Design review of a minibinder against a Ligilactobacillus YhcH/YjgK/YiaL family protein

A loop tyrosine is the landmark of this site on the YhcH/YjgK/YiaL family protein from Ligilactobacillus, meeting the binder through both packing and a backbone hydrogen bond. All structures and binding effects described here come from computation, not experiment.

Target sequence: MIIANIKDLDRYSSLSNNMDKACQFLQNLNLDSVKVGSFDIDDNNVNGSCIEYVADGVPGKMFENHENYIDIHLTVAGIEQMAISSYDSVQVIQDYDEEKDIAFFQGEVEQLVKLYPGNCLVTFPEDLHQPKVRYDDNLVRKVVLKVKI

Starting design, a 75-residue minibinder: SYAGLPPAAQTELYRIDGQMRVMDEEFDRQRAELLRQLAAAPAAEQPAIQQQRLELRFGNIRFKTVKRLQKDPLQ

The binder lays its second helix across the site. Its Gln51 and Glu55 meet that tyrosine, target Tyr87, while its Phe58 sits among target Asn65, Tyr87, Phe105, Glu126 and Leu128. Binder Arg57 forms a salt bridge with target Glu67, and at the far end binder Asp72 reaches target Ser16 and Asn17. Each variant is made from the best design so far and compared with it.

Variant 1. Q51D/R57L/L69M sharply reduces predicted binding. In the starting binder, Gln51 hydrogen bonds to the backbone of target Tyr87, Arg57 pairs with target Glu67, and Leu69 rests against target Leu15. The variant has no reliable bound structure, but leucine cannot form a salt bridge, which may be part of the cost.

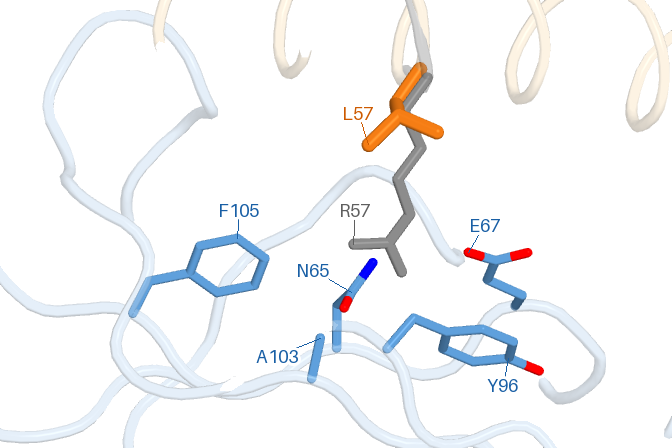
R57L on the starting pose near target Glu67 and Tyr96, with the old side chain gray, the new one orange and target residues blue. Dashes in these pictures mark polar contacts in a single prediction; the discussion ignores those that don't recur across predictions.

Variant 2. With F58V/I61D, predicted affinity falls steeply, and the binder cannot be placed with confidence. Valine probably underfills the space beside target Tyr87 and Phe105. Aspartate also puts a negative charge where binder Ile61 lies against target Glu67 and Pro125, so either replacement could be responsible.

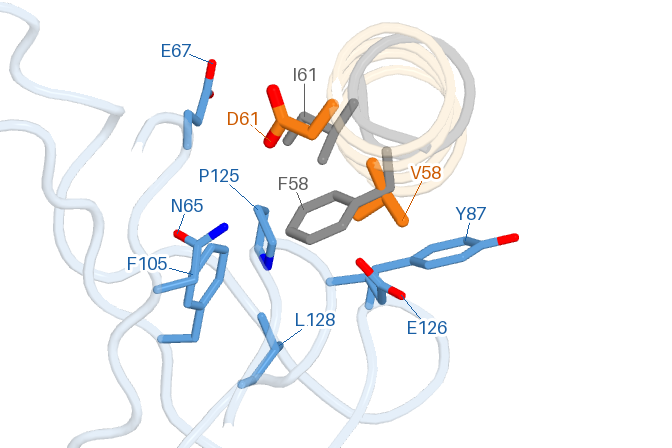
F58V/I61D on the starting pose, with target Glu67, Tyr87, Phe105 and Pro125.

Variant 3. E55Y/T65W/R68E leaves predicted binding much reduced. Binder Glu55 originally touches target Tyr87, while binder Thr65 and Arg68 share target Ile149, the arginine also hydrogen bonding to target Asn68. No dependable pose emerges. A bulky indole and a reversed charge could each disturb the patch around target Ile149.

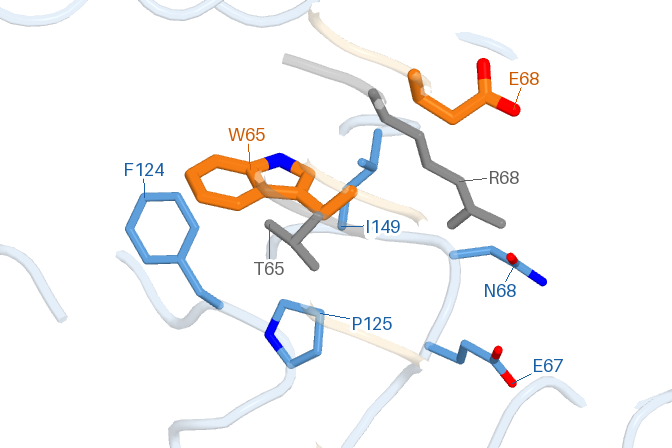
T65W/R68E beside target Asn68, Phe124 and Ile149.

Variant 4. R62P/L69M brings a large fall in predicted affinity. The original side chains lie against target Glu126 and Leu15, respectively, and the new contacts are uncertain. Proline lacks the backbone hydrogen that a helix needs and is the likelier culprit, although it is not tested alone.

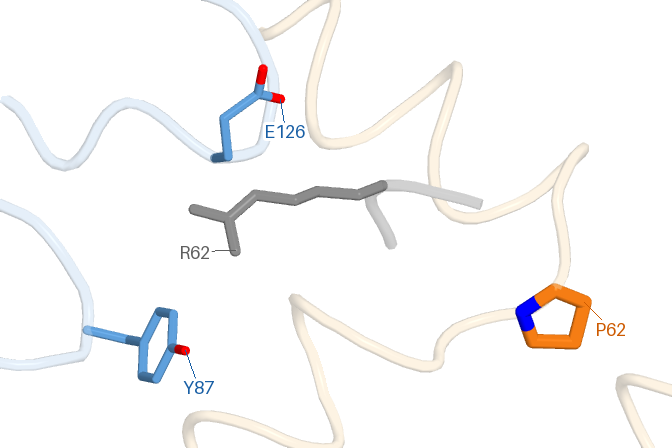
R62P on the starting pose, near target Tyr87 and Glu126.

Variant 5. For Q51Y/R53Y/R68T, predicted binding is greatly reduced. Binder Arg53 has no lasting partner, but binder Gln51 and Arg68 hydrogen bond to the target's Tyr87 backbone and Asn68. Disturbing both of these widely spaced links may explain why the helix finds no clear position.

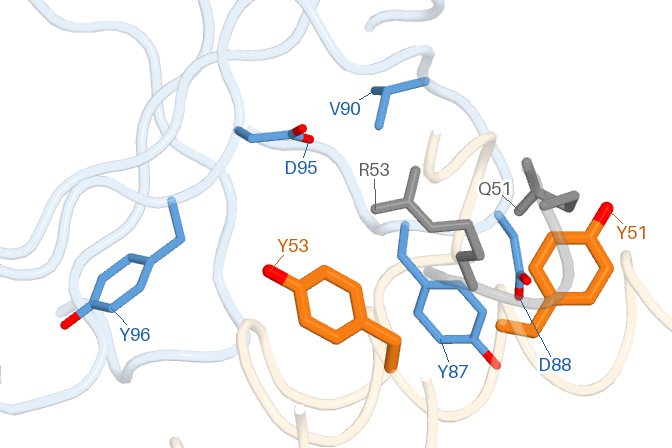
Q51Y/R53Y on the starting pose, with target Tyr87, Val90 and Asp95.

Variant 6. R62W/L69Y/D72Y lowers predicted affinity by a wide margin. Large aromatics replace the binder residues facing target Glu126, Leu15, Ser16 and Asn17, and no trustworthy complex results. Crowding is plausible, as is loss of the aspartate's hydrogen bond to the target Asn17 backbone.

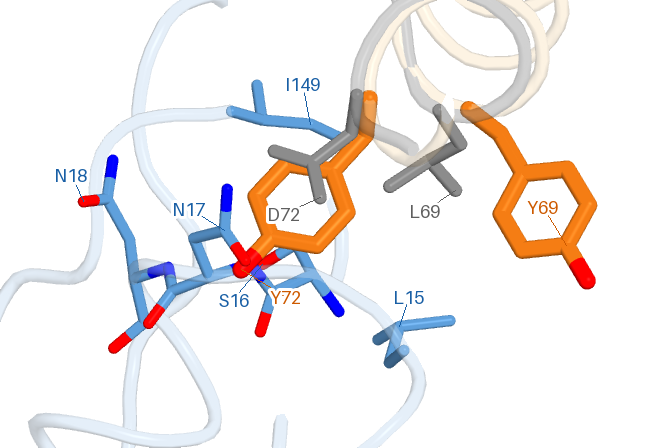
L69Y/D72Y on the starting pose, beside target Leu15, Ser16 and Asn17.

Variant 7. After F58Q/N60R/D72R, predicted binding is far weaker. Binder Asn60 has no steady contact to lose, and the variant's placement is unresolved. Glutamine likely fits poorly where the phenyl ring meets target Phe105 and Leu128, and arginine cannot accept a backbone hydrogen bond from target Asn17 as aspartate can.

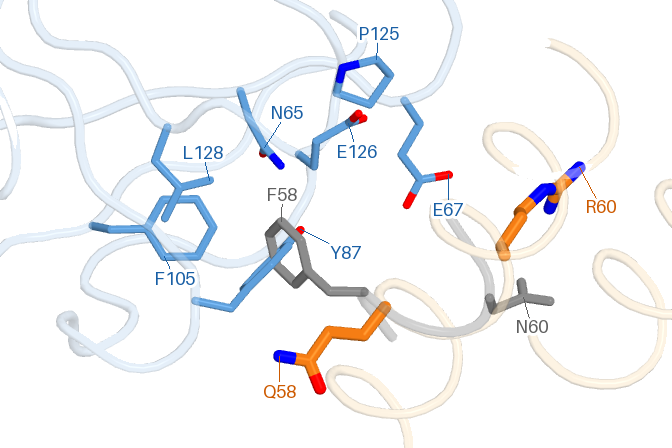
F58Q/N60R with target Glu67, Tyr87, Phe105 and Leu128.

Variant 8. R57K/R68E strongly reduces predicted binding. Binder Arg57 engages target Glu67 and Tyr96, and binder Arg68 engages target Asn68 and Ile149. Lysine keeps the charge but loses the flat guanidinium group, while glutamate reverses the charge. Without a credible pose or single replacements, their effects cannot be separated.

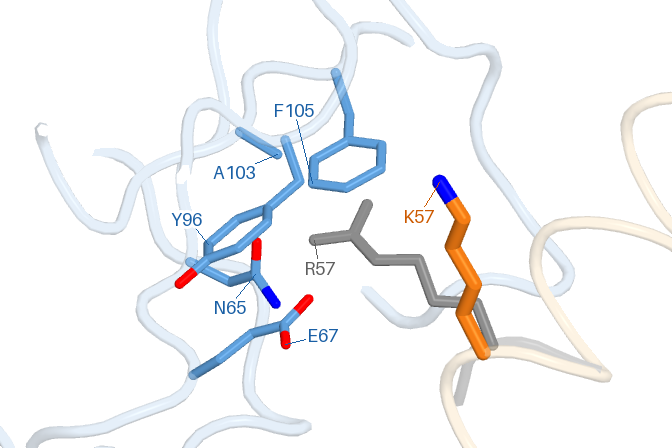
R57K on the starting pose, near target Glu67 and Tyr96.

Variant 9. With L54F/R62I, predicted affinity drops heavily. Binder Leu54 sits against target Val92, where a ring may be too large. Isoleucine removes a positive charge next to target Glu126. Both explanations are tentative because the variant has no well-defined bound position.

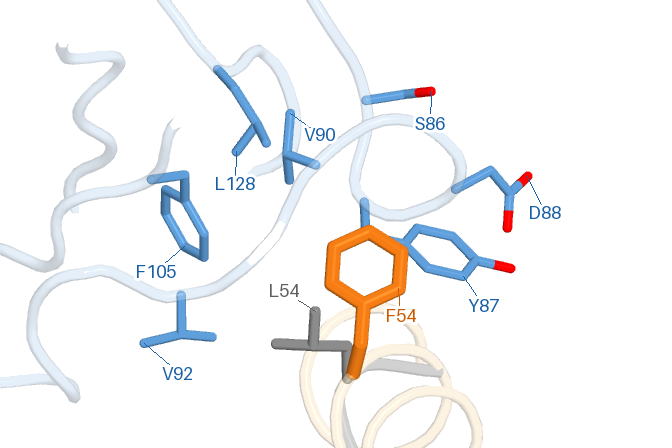
L54F on the starting pose, among target Tyr87, Val90, Val92 and Phe105.

Variant 10. I61Y/L69Y causes a severe loss of predicted binding. Binder Ile61 lies against target Glu67 and Pro125, and binder Leu69 against target Leu15. The new contacts cannot be established, but at least one of these positions may lack room for tyrosine.

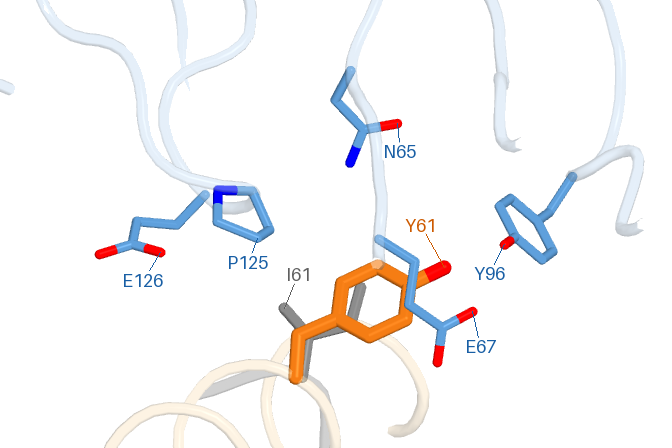
I61Y beside target Glu67, Pro125 and Glu126.

Variant 11. L54F/E55W/F58E sends predicted affinity far down. The original trio covers target Val92, Tyr87 and Phe105, and its successor has no convincing pose. Burying a carboxylate near target Glu126 is probably costly, and the added rings may crowd each other. The starting design remains the best so far.

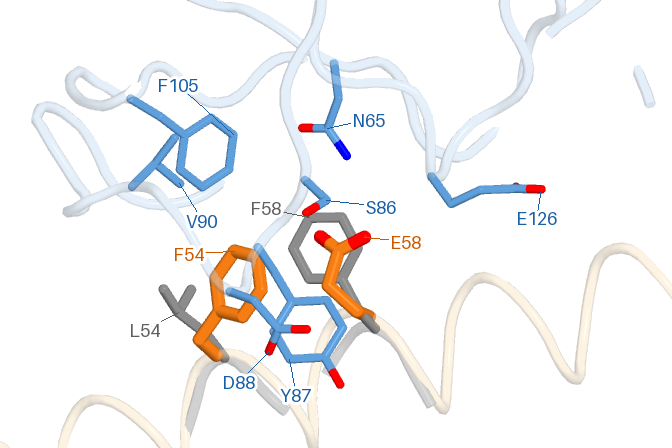
L54F/F58E on the starting pose, with target Tyr87, Phe105 and Glu126.

Variant 12. With P47A/F58M, predicted binding is improved, and both replacements are carried forward. Binder Met58 keeps the contacts with target Tyr87, Phe105 and Leu128 but gives up Asn65 and Glu126, while binder Leu54 now also reaches target Phe105. A flexible, nonpolar side chain thus appears acceptable in this pocket. Binder position 47 has no steady target contact before or after, though exchanging proline for alanine may stabilize the helix. Neither replacement can be credited alone.

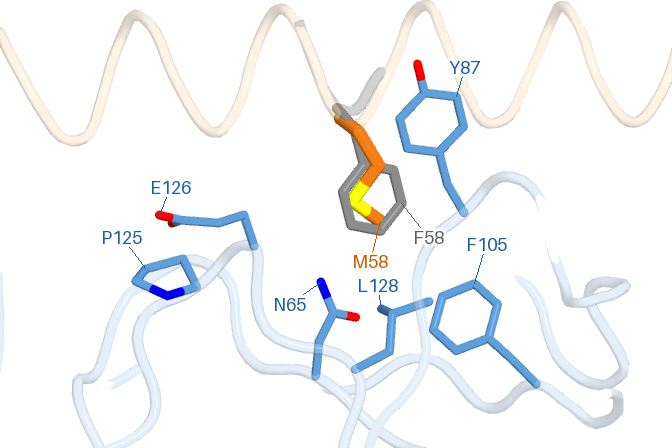
F58M among target Tyr87, Phe105 and Leu128.

Variant 13. M58F/V66A/P73A raises predicted affinity and becomes the best design so far. The restored binder Phe58 regains target Asn65 and Glu126, and binder Lys64 gains a salt bridge to target Glu67. Binder Leu54 loses target Phe105, and binder Glu55 loses a hydrogen bond to target Tyr87. Neither new alanine consistently touches the target, so any benefit from them is presumably indirect, perhaps through helix formation. Because they arrive with the ring, this does not show that phenylalanine beats methionine.

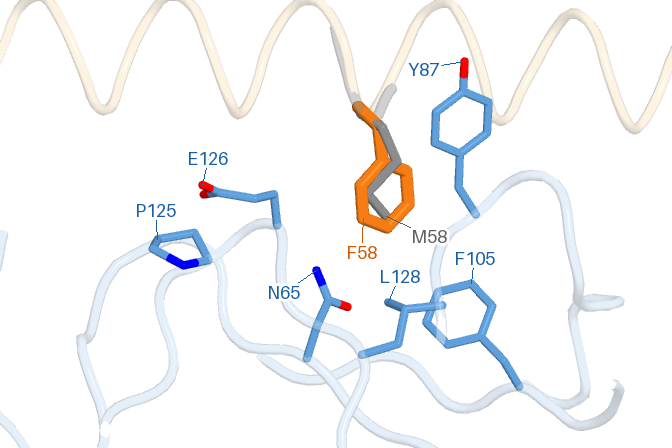
M58F with target Asn65, Tyr87, Phe105, Glu126 and Leu128.

Variant 14. I61Y/L69G/D72E greatly reduces predicted binding. In the best design so far, Ile61 contacts target Glu67, Pro125 and Glu126, Leu69 contacts target Ile149, and Asp72 bonds to the target Asn17 backbone. The variant cannot be positioned reliably. Tyrosine may crowd its neighbors, glycine may loosen the helix, and glutamate may overshoot the hydrogen bond.

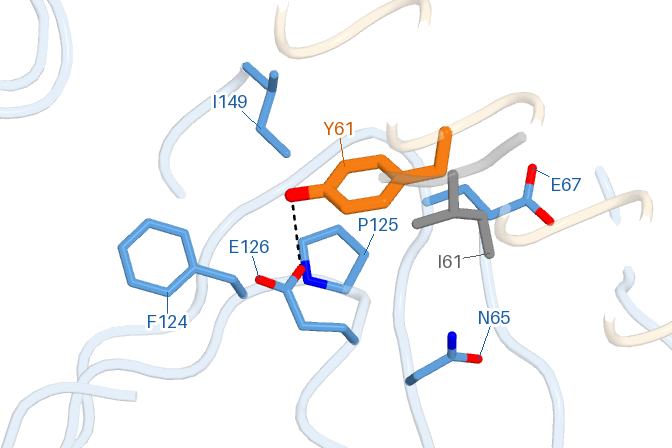
I61Y near target Glu67, Phe124, Pro125 and Glu126.

Variant 15. Under E55Q/K64M, predicted binding is essentially unchanged, and the pair is not kept. Binder Gln55 lies against target Tyr87 as the glutamate does, suggesting that this contact needs no charge. Binder Met64 loses the salt bridge to target Glu67, while binder Arg53 gains one to target Asp95. Either the lost bridge matters little or the other changes offset it.

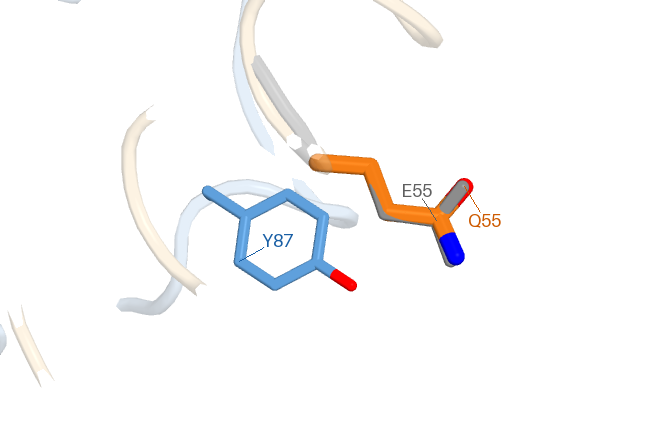
E55Q beside target Tyr87.

Variant 16. F58R/T65F produces a steep fall in predicted affinity. Arginine brings charge to the largely nonpolar pocket of target Tyr87, Phe105 and Leu128, and phenylalanine adds bulk where binder Thr65 meets target Ile149. Either mismatch could account for the lack of a settled pose.

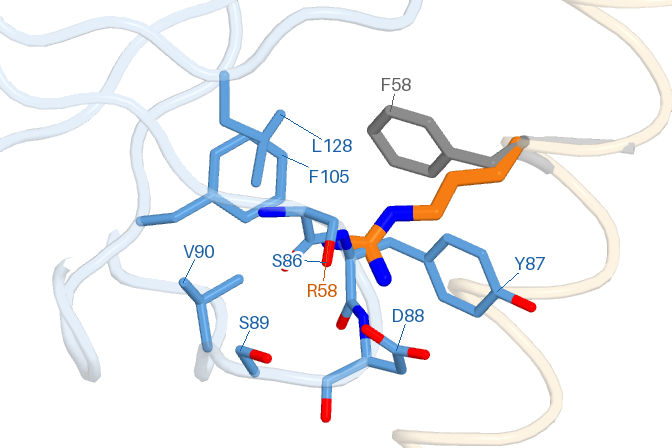
F58R on the earlier design's pose, near target Tyr87, Asp88, Phe105 and Leu128.

Variant 17. With L54D/F58A/T65W, predicted binding is much reduced, and the binder adopts a different pose. Its Asp54 sits near the like-charged target Asp88 instead of resting on target Val92, and its Ala58 holds none of the ring's contacts. Binder Trp65 reaches target Ile70 and Phe124 as well as Ile149, but this wider contact apparently cannot make up for the likely repulsion and lost packing.

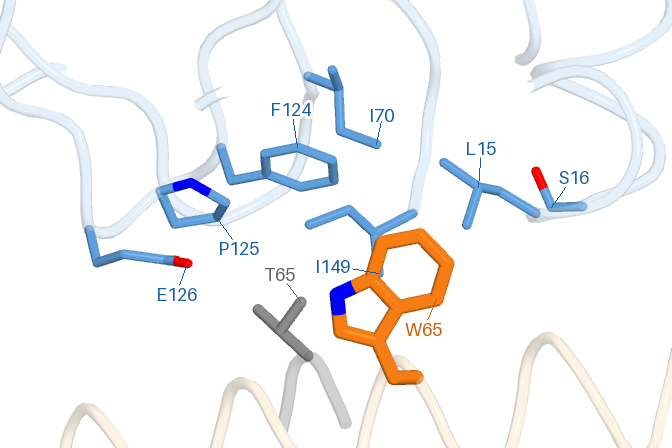
T65W with target Ile70, Phe124 and Ile149.

Variant 18. I61L/K64I/R68K lowers predicted affinity drastically, leaving the bound arrangement uncertain. Leucine changes the shape presented to target Pro125, isoleucine cannot pair with target Glu67, and lysine may miss the arginine's hydrogen bond to target Asn68. Since variant 15 tolerates losing binder Lys64, that salt bridge alone is an unlikely explanation.

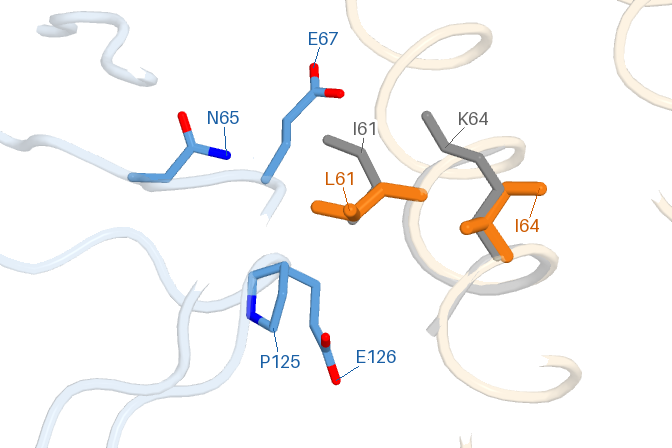
I61L/K64I on the earlier design's pose, beside target Glu67, Pro125 and Glu126.

The best design overall is variant 13: SYAGLPPAAQTELYRIDGQMRVMDEEFDRQRAELLRQLAAAPAAEQAAIQQQRLELRFGNIRFKTAKRLQKDALQ

It differs from the start by P47A/V66A/P73A, has a confidently modelled interface, and is predicted to bind far better. None of these alanines makes a steady target contact, so direct contacts do not explain their joint benefit. A better-formed binding helix is a reasonable inference.

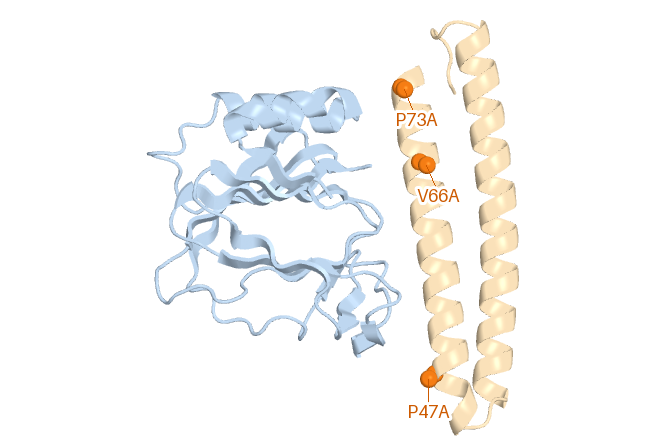
The whole final complex, with the target pale blue, the binder pale orange and the side chains of P47A/V66A/P73A as orange spheres.

For this target, the predictions favor a helix with a sizeable nonpolar side chain at binder position 58, phenylalanine or methionine, against target Tyr87, Phe105 and Leu128. Around it they favor binder Leu54 on target Val92, binder Ile61 on target Pro125, and binder Thr65 and Leu69 on target Ile149. The preferred polar contacts come from binder Arg57, Arg62 and Arg68, facing target Glu67, Glu126 and Asn68, with binder Gln51 and Asp72 bonding to the target backbone at Val90 and Asn17. Binder positions 55 and 64 show some latitude, and alanines suit 47, 66 and 73 as a set.

The predictions disfavor variants with small, polar or charged residues at position 58, acids at 54, 61 or 68, extra aromatic bulk along the contact face, or proline or glycine within the helix. Every variant combines replacements, so these preferences are firmer as a pattern than at any single position.